The target is a DUF2511 domain-containing protein from Pseudomonas: MKRMTLSIVVLAMLASGVCGAERKSLKVSSKDYGDDWPFTVASVDLLCFGPSPKALARTSDGTVYALSGSARSHAKDHGWSDGEDITKPNPTMPSIKMDYSDIVQRAQALCGDA

The starting binder is an antibody Fv: VH: DVQLQESGPSLVKPSQTLSLTCSVTGDSIYISYLSWIRKFPGNRLEYMGYVNDRDETDYNPSLKSRISITRDTSKNQYYLDLNSVTTEDTATYYCANLNTLYWGQGTLVTVSA VL: DIVLTQSPATLSVTPGNSVSLSCRASQSVEQYLHWYQQKSHESPRLLIKAASTLVSGIPSRFSGSGSGTDFTLSINSVETEDFGMYFCQQGKGSVLTFGGGTKLEIK

Structure prediction before any mutation:
């Protein structure tokens, strides 16, 4: 049975071709990263979308933020917010955002069968 | 390992456009801010600008009318174009990851008639 | 632009002795001051970030101190591999700028 409301597509996209809310997620928090924590919120759930893995973060209010460049380029199509909106200034150059490449890699691993 | 490698011509004539490529290779090569920096004879370093992973740019005002920094995500390549060069543009050109402050190996470009 | 002035321009030292290199900013850069080493035919290598944070993999004989406008890179017991150029760089201003460098050479 194909579950098709907007919520079904968002929550259970994997039903069959088979995406959805059951896909792997990983909670990460400022406690895990200390001073290297890049976000303005204390924790996020990492997610991954699609076979061209798009790294995402979900905040406690359910908002999904696009983290990787490819995710951010497609954010409008998927209703994702921009991950830079929740990213701290870089501690060595405050006019740019903090690096979160490790978090992107961890999120992308959720799509892989690795 | 991630490698940044600059490439392009080593000799450019005055009034031409200097065009360089920064190639990124290795595992997990996400770069959110890629910059170009040049080192003149006499060891003076100059920040030229960056492009980020949304194609937003920032340019040193001293170069704003002549510089363009672009990228091709399908090739993991970044490009520097500097128009209307003079002999004063002779320098070693580096690309650098602006978040990590990691620099490529550099390429010497000489501008000479 | 924020001007960074490094002194001395050249510093001659016998291996085993300690040295301090100065970087002074024309206006406060807070802690956003970074130190690089560059040897002949190599790219700059980050040593110290944010005034005093030693970069992973850099020998502990390197240290940084200062804030605002006055900064020091210290090398305790200089080794022969330490000879080369040293640059400071600020990340506070709208345009990143570099110091003119200090050449560290064998006495």
């Amino acid at each position: 049975m194909k579950r098709m409301t907007l919520s079904i597509v968002v929550l259970a996209m994997l039903a069959s071709g088979v995406c959805g809310a059951e896909r792997k997620s990983l909670k990460v928090s400022s406690k895990d990263y200390g001073d290297d924590w890049p976000f303005t919120v204390a924790s996020v759930d990492l997610l991954c979308f699609g076979p061209s893995p798009k790294a995402l973060a979900r905040t406690s209010d359910g908002t999904v933020y696009a983290l990787s460049g490819s995710a951010r380029s497609h954010a409008k199509d998927h209703g994702w917010s921009d991950g830079e909106d929740i990213t701290k200034p870089n501690p060595t150059m405050p006019s740019i955002k903090m690096d979160y490449s490790d978090i992107v890699q961890r999120a992308q691993a959720l799509c892989g069968d690795a | 390992d991630v490698q940044l490698q600059e490439s392009g011509p080593s000799l450019v004539k005055p009034s031409q456009t200097l065009s360089l490529t920064c190639s990124v290779t290795g595992d997990s090569i996400y770069i959110s801010y890629l910059s170009w920096i040049r080192k003149f004879p006499g060891n003076r370093l100059e920040y030229m600008g960056y492009v980020n992973d949304r194609d937003e740019t920032d340019y040193n005002p001293s170069l704003k009318s002549r510089i363009s920094i672009t990228r091709d995500t399908s090739k993991n390549q970044y490009y520097l174009d500097l128009n209307s060069v003079t002999t004063e543009d002779t320098a070693t050109y580096y690309c650098a990851n602006l978040n990590t402050l990691y620099w490529g190996q550099g390429t010497l470009v000489t501008v000479s008639a | 632009d924020i001007v960074l002035t490094q002194s001395p321009a050249t510093l001659s030292v016998t291996p085993g002795n300690s040295v301090s290199l100065s970087c002074r900013a024309s206006q406060s850069v807070e802690q956003y001051l970074h130190w690089y080493q560059q040897k002949s035919h190599e790219s700059p290598r980050l040593l110290i970030k944010a005034a005093s944070t030693l970069v992973s993999g850099i020998p502990s004989r390197f240290s940084g101190s200062g804030s605002g406008t006055d900064f020091t890179l210290s090398i305790n017991s200089v080794e022969t591999e330490d000879f080369g150029m040293y640059f400071c760089q600020q990340g506070k201003g709208s345009v990143l700028t570099f110091g003119g460098g200090t050449k560290l050479e064998i006495k």

The site centres on a target loop running from Pro91 to Asp99, beside a charged patch of Arg72, Asp82 and Glu84. At the start, heavy Tyr33 and Tyr50 rest against target Ile96, light Tyr32 covers the loop's prolines, and heavy Asp53 and Arg54 meet the charged patch.

Binder residues are marked heavy or light and numbered sequentially along each chain, not by an antibody scheme. All structures here come from a model, and every effect on binding is computed from them rather than measured.

What happens with heavy isoleucine 29 to arginine and heavy aspartate 53 to serine?

Prediction: The pair is expected to hurt. Heavy Asp53 had a salt bridge to target Arg72, though it also sat near the like-charged Glu84. Neither new residue makes a steady contact, and heavy Arg54 loses its salt bridge to target Asp82. The starting design remains the current lead.

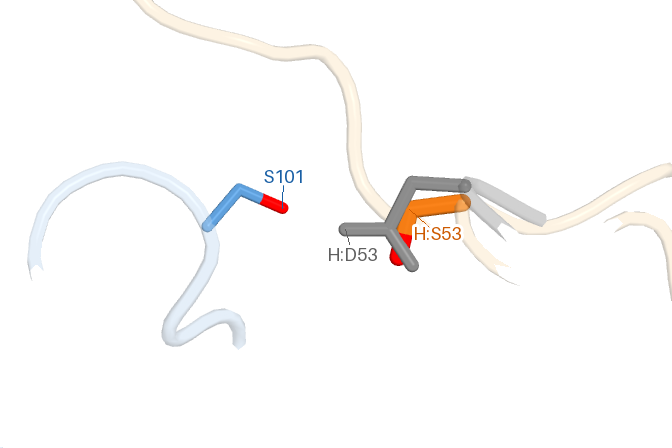
Heavy aspartate 53 to serine, with the old binder overlaid on the new pose, the old side chain gray, the new one orange and target Ser101 blue. Throughout, dashed lines are the polar contacts of just the one model drawn; only those that persist from model to model count as bonds in the text.

What about heavy isoleucine 29 to arginine with heavy isoleucine 31 to histidine?

Prediction: Predicted affinity is lower. Heavy His31 reaches target Glu84 and hydrogen-bonds to Tyr100, where isoleucine had no lasting contact. But heavy Arg29 only grazes the target, and heavy Leu98 comes off target Ile96. New contacts need not add up to a net gain.

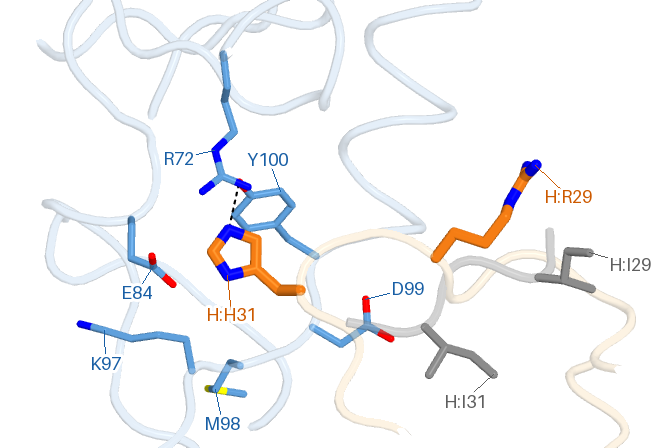
Heavy isoleucine 31 to histidine and isoleucine 29 to arginine, old binder overlaid on the new pose, with target Glu84, Asp99 and Tyr100.

How do heavy tyrosine 30 to phenylalanine, heavy aspartate 53 to glycine and light lysine 92 to phenylalanine fare?

Prediction: The modelled interaction gets weaker. Heavy Tyr30 lay against target Ser68 and Ser101, whereas phenylalanine only skims the surface. Glycine gives up the salt bridge to target Arg72, and light position 92 stays marginal. Either heavy swap could be responsible.

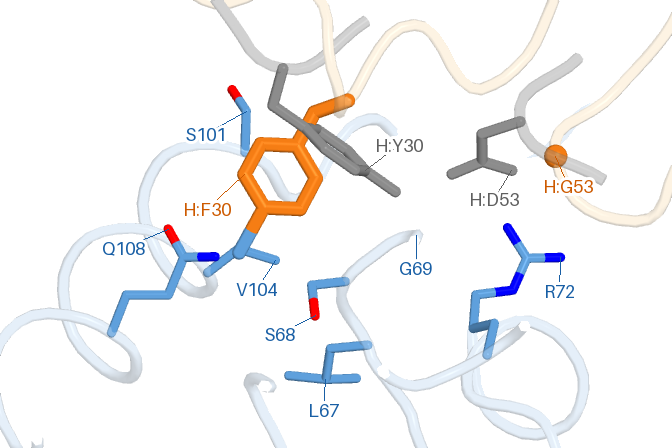
Heavy tyrosine 30 to phenylalanine and aspartate 53 to glycine, with target Ser68, Arg72 and Ser101.

What follows from heavy serine 28 to aspartate, arginine 54 to serine and leucine 101 to phenylalanine?

Prediction: These swaps are expected to reduce affinity. Heavy position 28 loses its hydrogen bond to target Gln105, and heavy position 54 trades a salt bridge with target Asp82 for a hydrogen bond to Arg72. Closer contact between heavy Phe101 and target Thr92 apparently does not compensate.

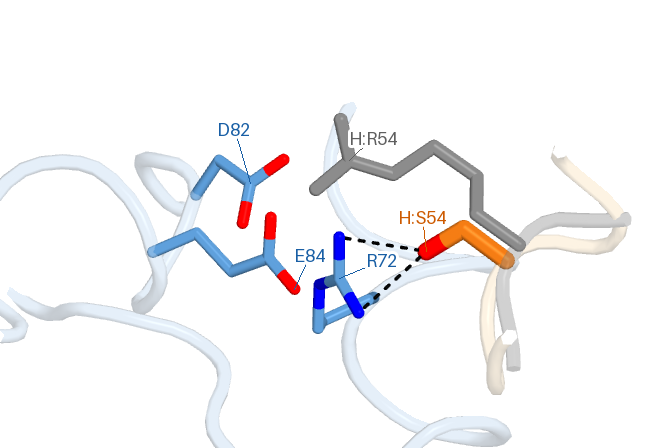
Heavy arginine 54 to serine, with target Arg72, Asp82 and Glu84.

What do heavy isoleucine 31 to histidine and heavy aspartate 58 to asparagine do?

Prediction: Predicted binding is stronger, and this candidate becomes the current lead. The histidine ring settles against target Tyr100 and Val104, a surface the isoleucine left unused. Heavy position 58 has no steady contact before or after, so histidine is the likelier contributor, although the two are not tested apart.

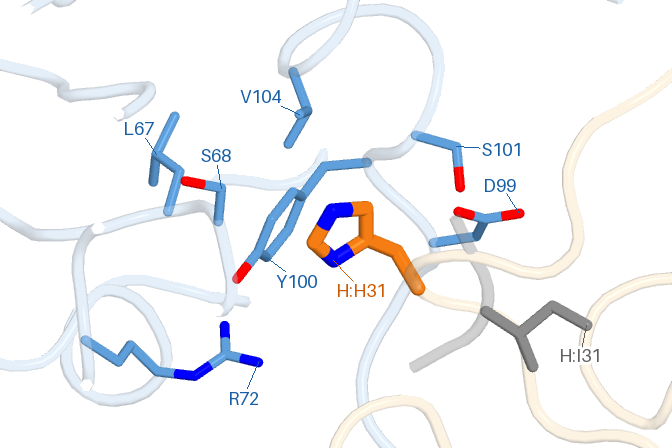
Heavy isoleucine 31 to histidine, with target Leu67, Tyr100 and Val104.

How about heavy tyrosine 30 to threonine with heavy asparagine 99 to serine?

Prediction: Predicted affinity is far lower. Heavy Asn99 hydrogen-bonded to both target Asn90 and the backbone of Lys97. Serine, probably too short to span them, keeps only a backbone bond to target Asn90. Heavy position 30 also loses its backbone bond to target Ser101.

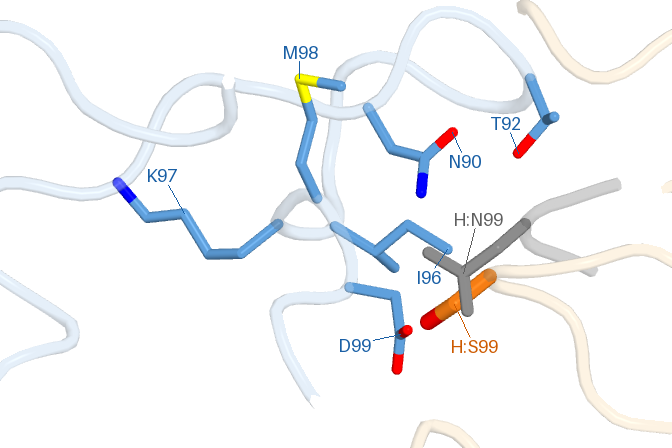
Heavy asparagine 99 to serine, with target Asn90, Lys97 and Asp99.

What if heavy isoleucine 29 goes to arginine, tyrosine 30 to threonine and serine 32 to alanine?

Prediction: The trio is expected to hurt. Alanine lacks the hydroxyl of heavy Ser32, and the hydrogen bond to target Asp99 disappears. So does the bond from heavy position 30 to target Ser101, which the new arginine and threonine merely brush.

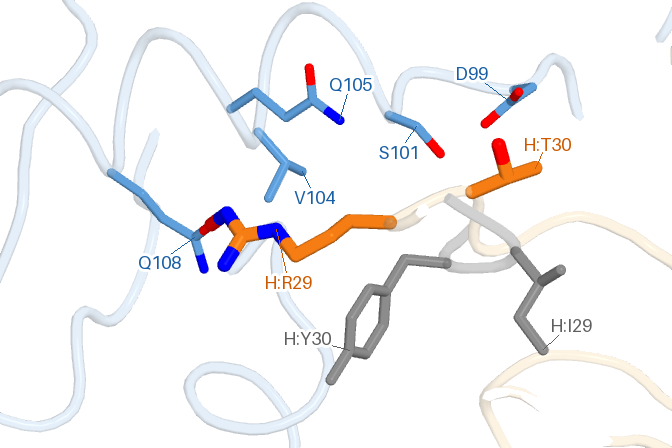
Heavy tyrosine 30 to threonine and isoleucine 29 to arginine, with target Asp99, Ser101 and Gln105.

What comes of heavy leucine 34 to arginine, heavy aspartate 53 to serine and light glutamine 31 to threonine?

Prediction: The modelled interaction gets stronger, and all three swaps join the current lead. Heavy Asp53 was by now hardly touching target Arg72, while serine hydrogen-bonds to both Arg72 and Glu84. A neutral hydroxyl plausibly suits a spot between opposite charges. Heavy Tyr30 also gains a bond to target Arg72, losing the one to Ser101.

The other two swaps make no steady contact but may act indirectly. The same serine found no partner in the first candidate, so its surroundings seem to matter.

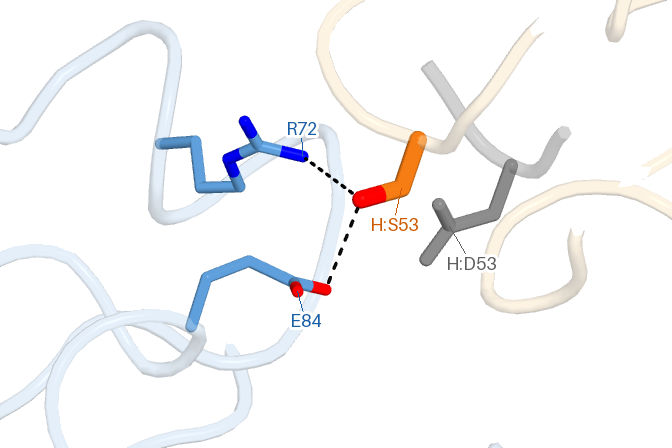
Heavy aspartate 53 to serine, with target Arg72 and Glu84.

Where do heavy arginine 54 to histidine, heavy leucine 98 to valine and light tyrosine 32 to threonine take the design?

Prediction: Predicted binding is much weaker. Histidine hydrogen-bonds to the charged patch but lacks arginine's salt bridges to target Asp82 and Asp85. Light Thr32 keeps target Thr92 but loses Pro91 and Pro94, whose rings are natural partners for an aromatic face. These losses seem to outweigh heavy Val98's new contacts with target Met93 and Ile96.

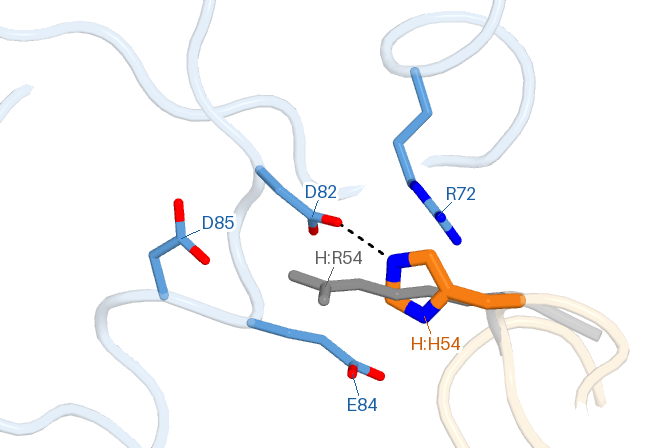
Heavy arginine 54 to histidine, with target Arg72, Asp82, Glu84 and Asp85.

What is the effect of heavy serine 32 to aspartate, heavy asparagine 99 to leucine and light serine 94 to isoleucine?

Prediction: They are expected to reduce affinity sharply. Heavy Asp32 puts a negative charge beside target Asp99, where a neutral serine sat. Leucine is close to asparagine in size, but the hydrogen bonds to target Asn90 and Lys97 vanish. Light position 94 loses only faint contacts.

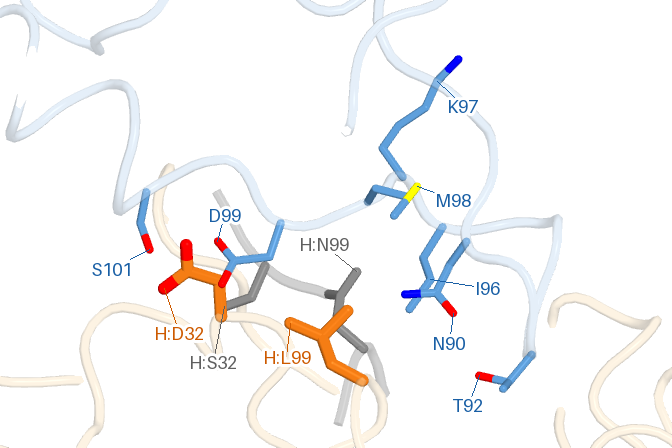
Heavy asparagine 99 to leucine and serine 32 to aspartate, with target Asn90, Lys97 and Asp99.

And heavy isoleucine 29 to arginine with light glycine 93 to serine?

Prediction: Predicted affinity is lower. Both new residues only graze the target, so their own contacts explain little. Heavy Tyr30 loses its hold on target Gly69 and Arg72, which suggests that the neighbouring arginine may disturb its loop.

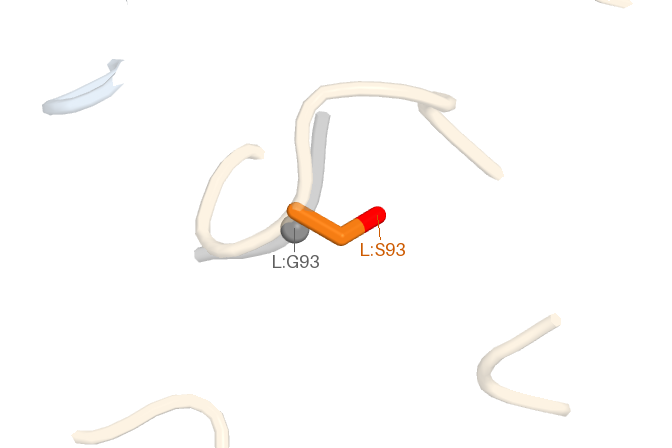
Light glycine 93 to serine, with no target residue near enough to draw.

What happens with heavy histidine 31 to phenylalanine, heavy tyrosine 33 to tryptophan and light tyrosine 32 to phenylalanine?

Prediction: Predicted binding is about the same, and the current lead stays. Each new ring keeps most of the old packing, and heavy Phe31 adds target Ser68 and Ser101. Hydrogen bonds to the target backbone at Leu67 and Lys97 are lost, so ring contact may matter more here than those bonds.

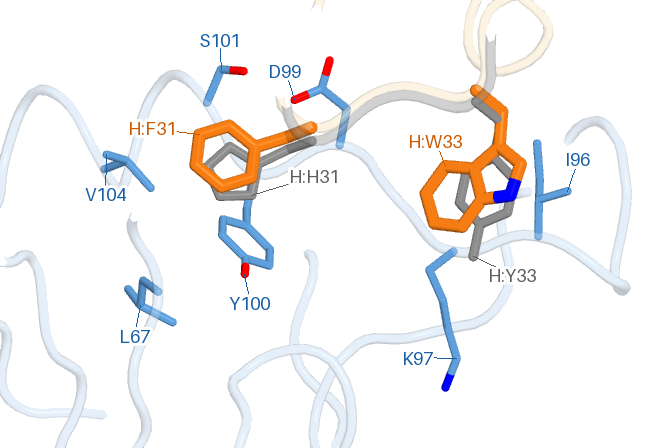
Heavy histidine 31 to phenylalanine and tyrosine 33 to tryptophan, with target Ile96, Lys97, Tyr100 and Val104.

How do heavy tyrosine 50 to leucine, heavy serine 53 to lysine and light glycine 91 to phenylalanine fare?

Prediction: The modelled interaction gets far weaker. The binder cannot be placed reliably, so its new contacts are unknown. Possible causes are removing a ring from target Ile96, putting a positive charge near target Arg72, and crowding the target loop where light Gly91 sat.

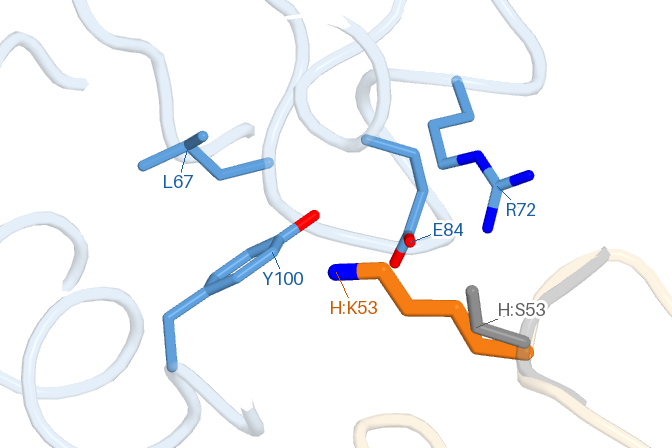
Heavy serine 53 to lysine, overlaid on the earlier design's pose, with target Arg72 and Glu84.

What about heavy tyrosine 30 to threonine with heavy serine 32 to alanine?

Prediction: This pair is expected to hurt. Threonine scarcely reaches target Gly69 and Arg72, which tyrosine covered, and alanine sits more loosely than serine against target Asp99. Heavy Ser53 also drops a hydrogen bond to target Arg72. In this background, the pair carries a cost even without arginine at heavy position 29.

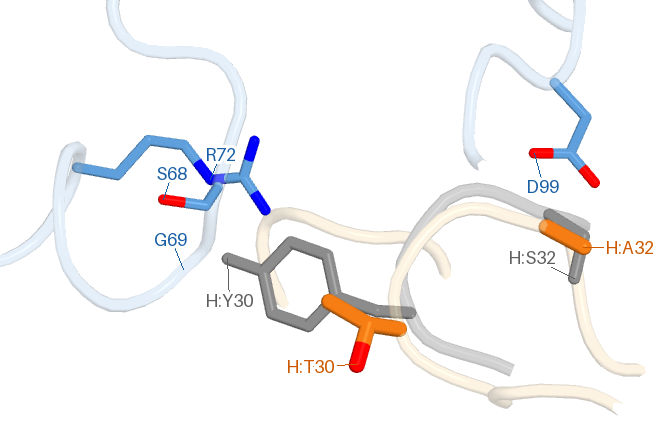
Heavy tyrosine 30 to threonine and serine 32 to alanine, with target Gly69, Arg72 and Asp99.

What do heavy tyrosine 33 to glutamine, heavy leucine 101 to alanine and light tyrosine 32 to valine do?

Prediction: Predicted affinity is much lower. No trustworthy arrangement of the complex emerges. The old side chains together covered target Pro91, Thr92, Pro94, Ile96 and Lys97, so shrinking all three probably removes much of the grip on that loop.

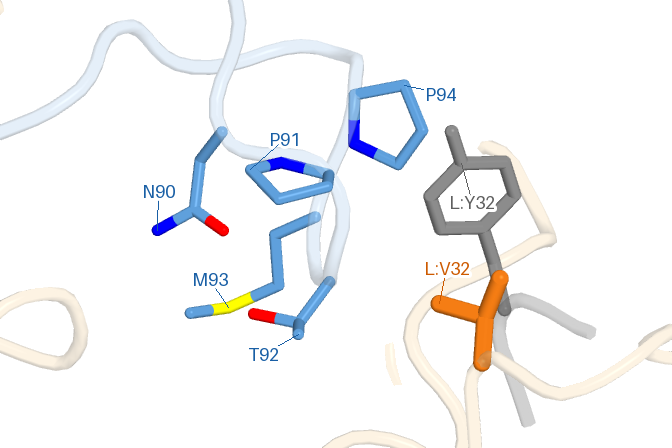
Light tyrosine 32 to valine, with target Pro91, Thr92 and Pro94.

The best design overall carries heavy isoleucine 31 to histidine, leucine 34 to arginine, aspartate 53 to serine and aspartate 58 to asparagine, plus light glutamine 31 to threonine. Its interface is modelled with confidence, and its predicted binding is far stronger than at the start.

Its sequence is: VH: DVQLQESGPSLVKPSQTLSLTCSVTGDSIYHSYRSWIRKFPGNRLEYMGYVNSRDETNYNPSLKSRISITRDTSKNQYYLDLNSVTTEDTATYYCANLNTLYWGQGTLVTVSA VL: DIVLTQSPATLSVTPGNSVSLSCRASQSVETYLHWYQQKSHESPRLLIKAASTLVSGIPSRFSGSGSGTDFTLSINSVETEDFGMYFCQQGKGSVLTFGGGTKLEIK

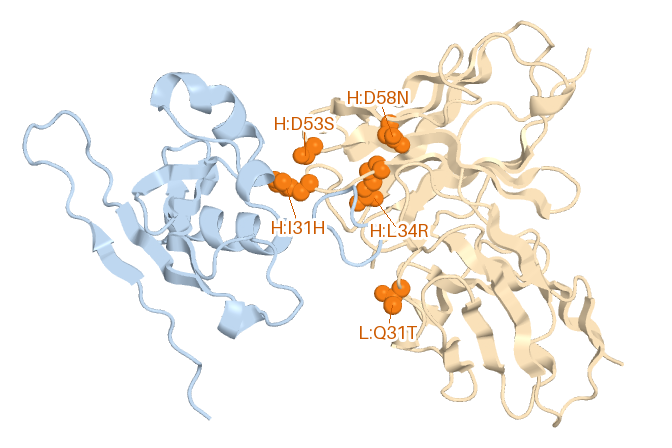
The final complex, with the target pale blue, the binder pale orange and side chains that differ from the start as orange spheres.

Because every candidate combines swaps, the preferences of single positions are inferences. The predictions favor rings at heavy 33 and light 32 against the target's Pro91 to Lys97 stretch, with heavy Tyr50 alongside, and a ring at heavy 31 against target Tyr100 and Val104. They favor asparagine at heavy 99 to link target Asn90 and Lys97, and serine at heavy 32 beside target Asp99. At the charged patch, they favor heavy Tyr30 on target Arg72, a small neutral hydroxyl at heavy 53, and heavy Arg54 reaching target Asp82 and Asp85.

They count against replacing those rings with smaller, nonaromatic side chains, giving up the amide at heavy 99 or the charge at heavy 54, adding an acid at heavy 32, and putting arginine at heavy 29, which accompanies lower predicted affinity every time it appears.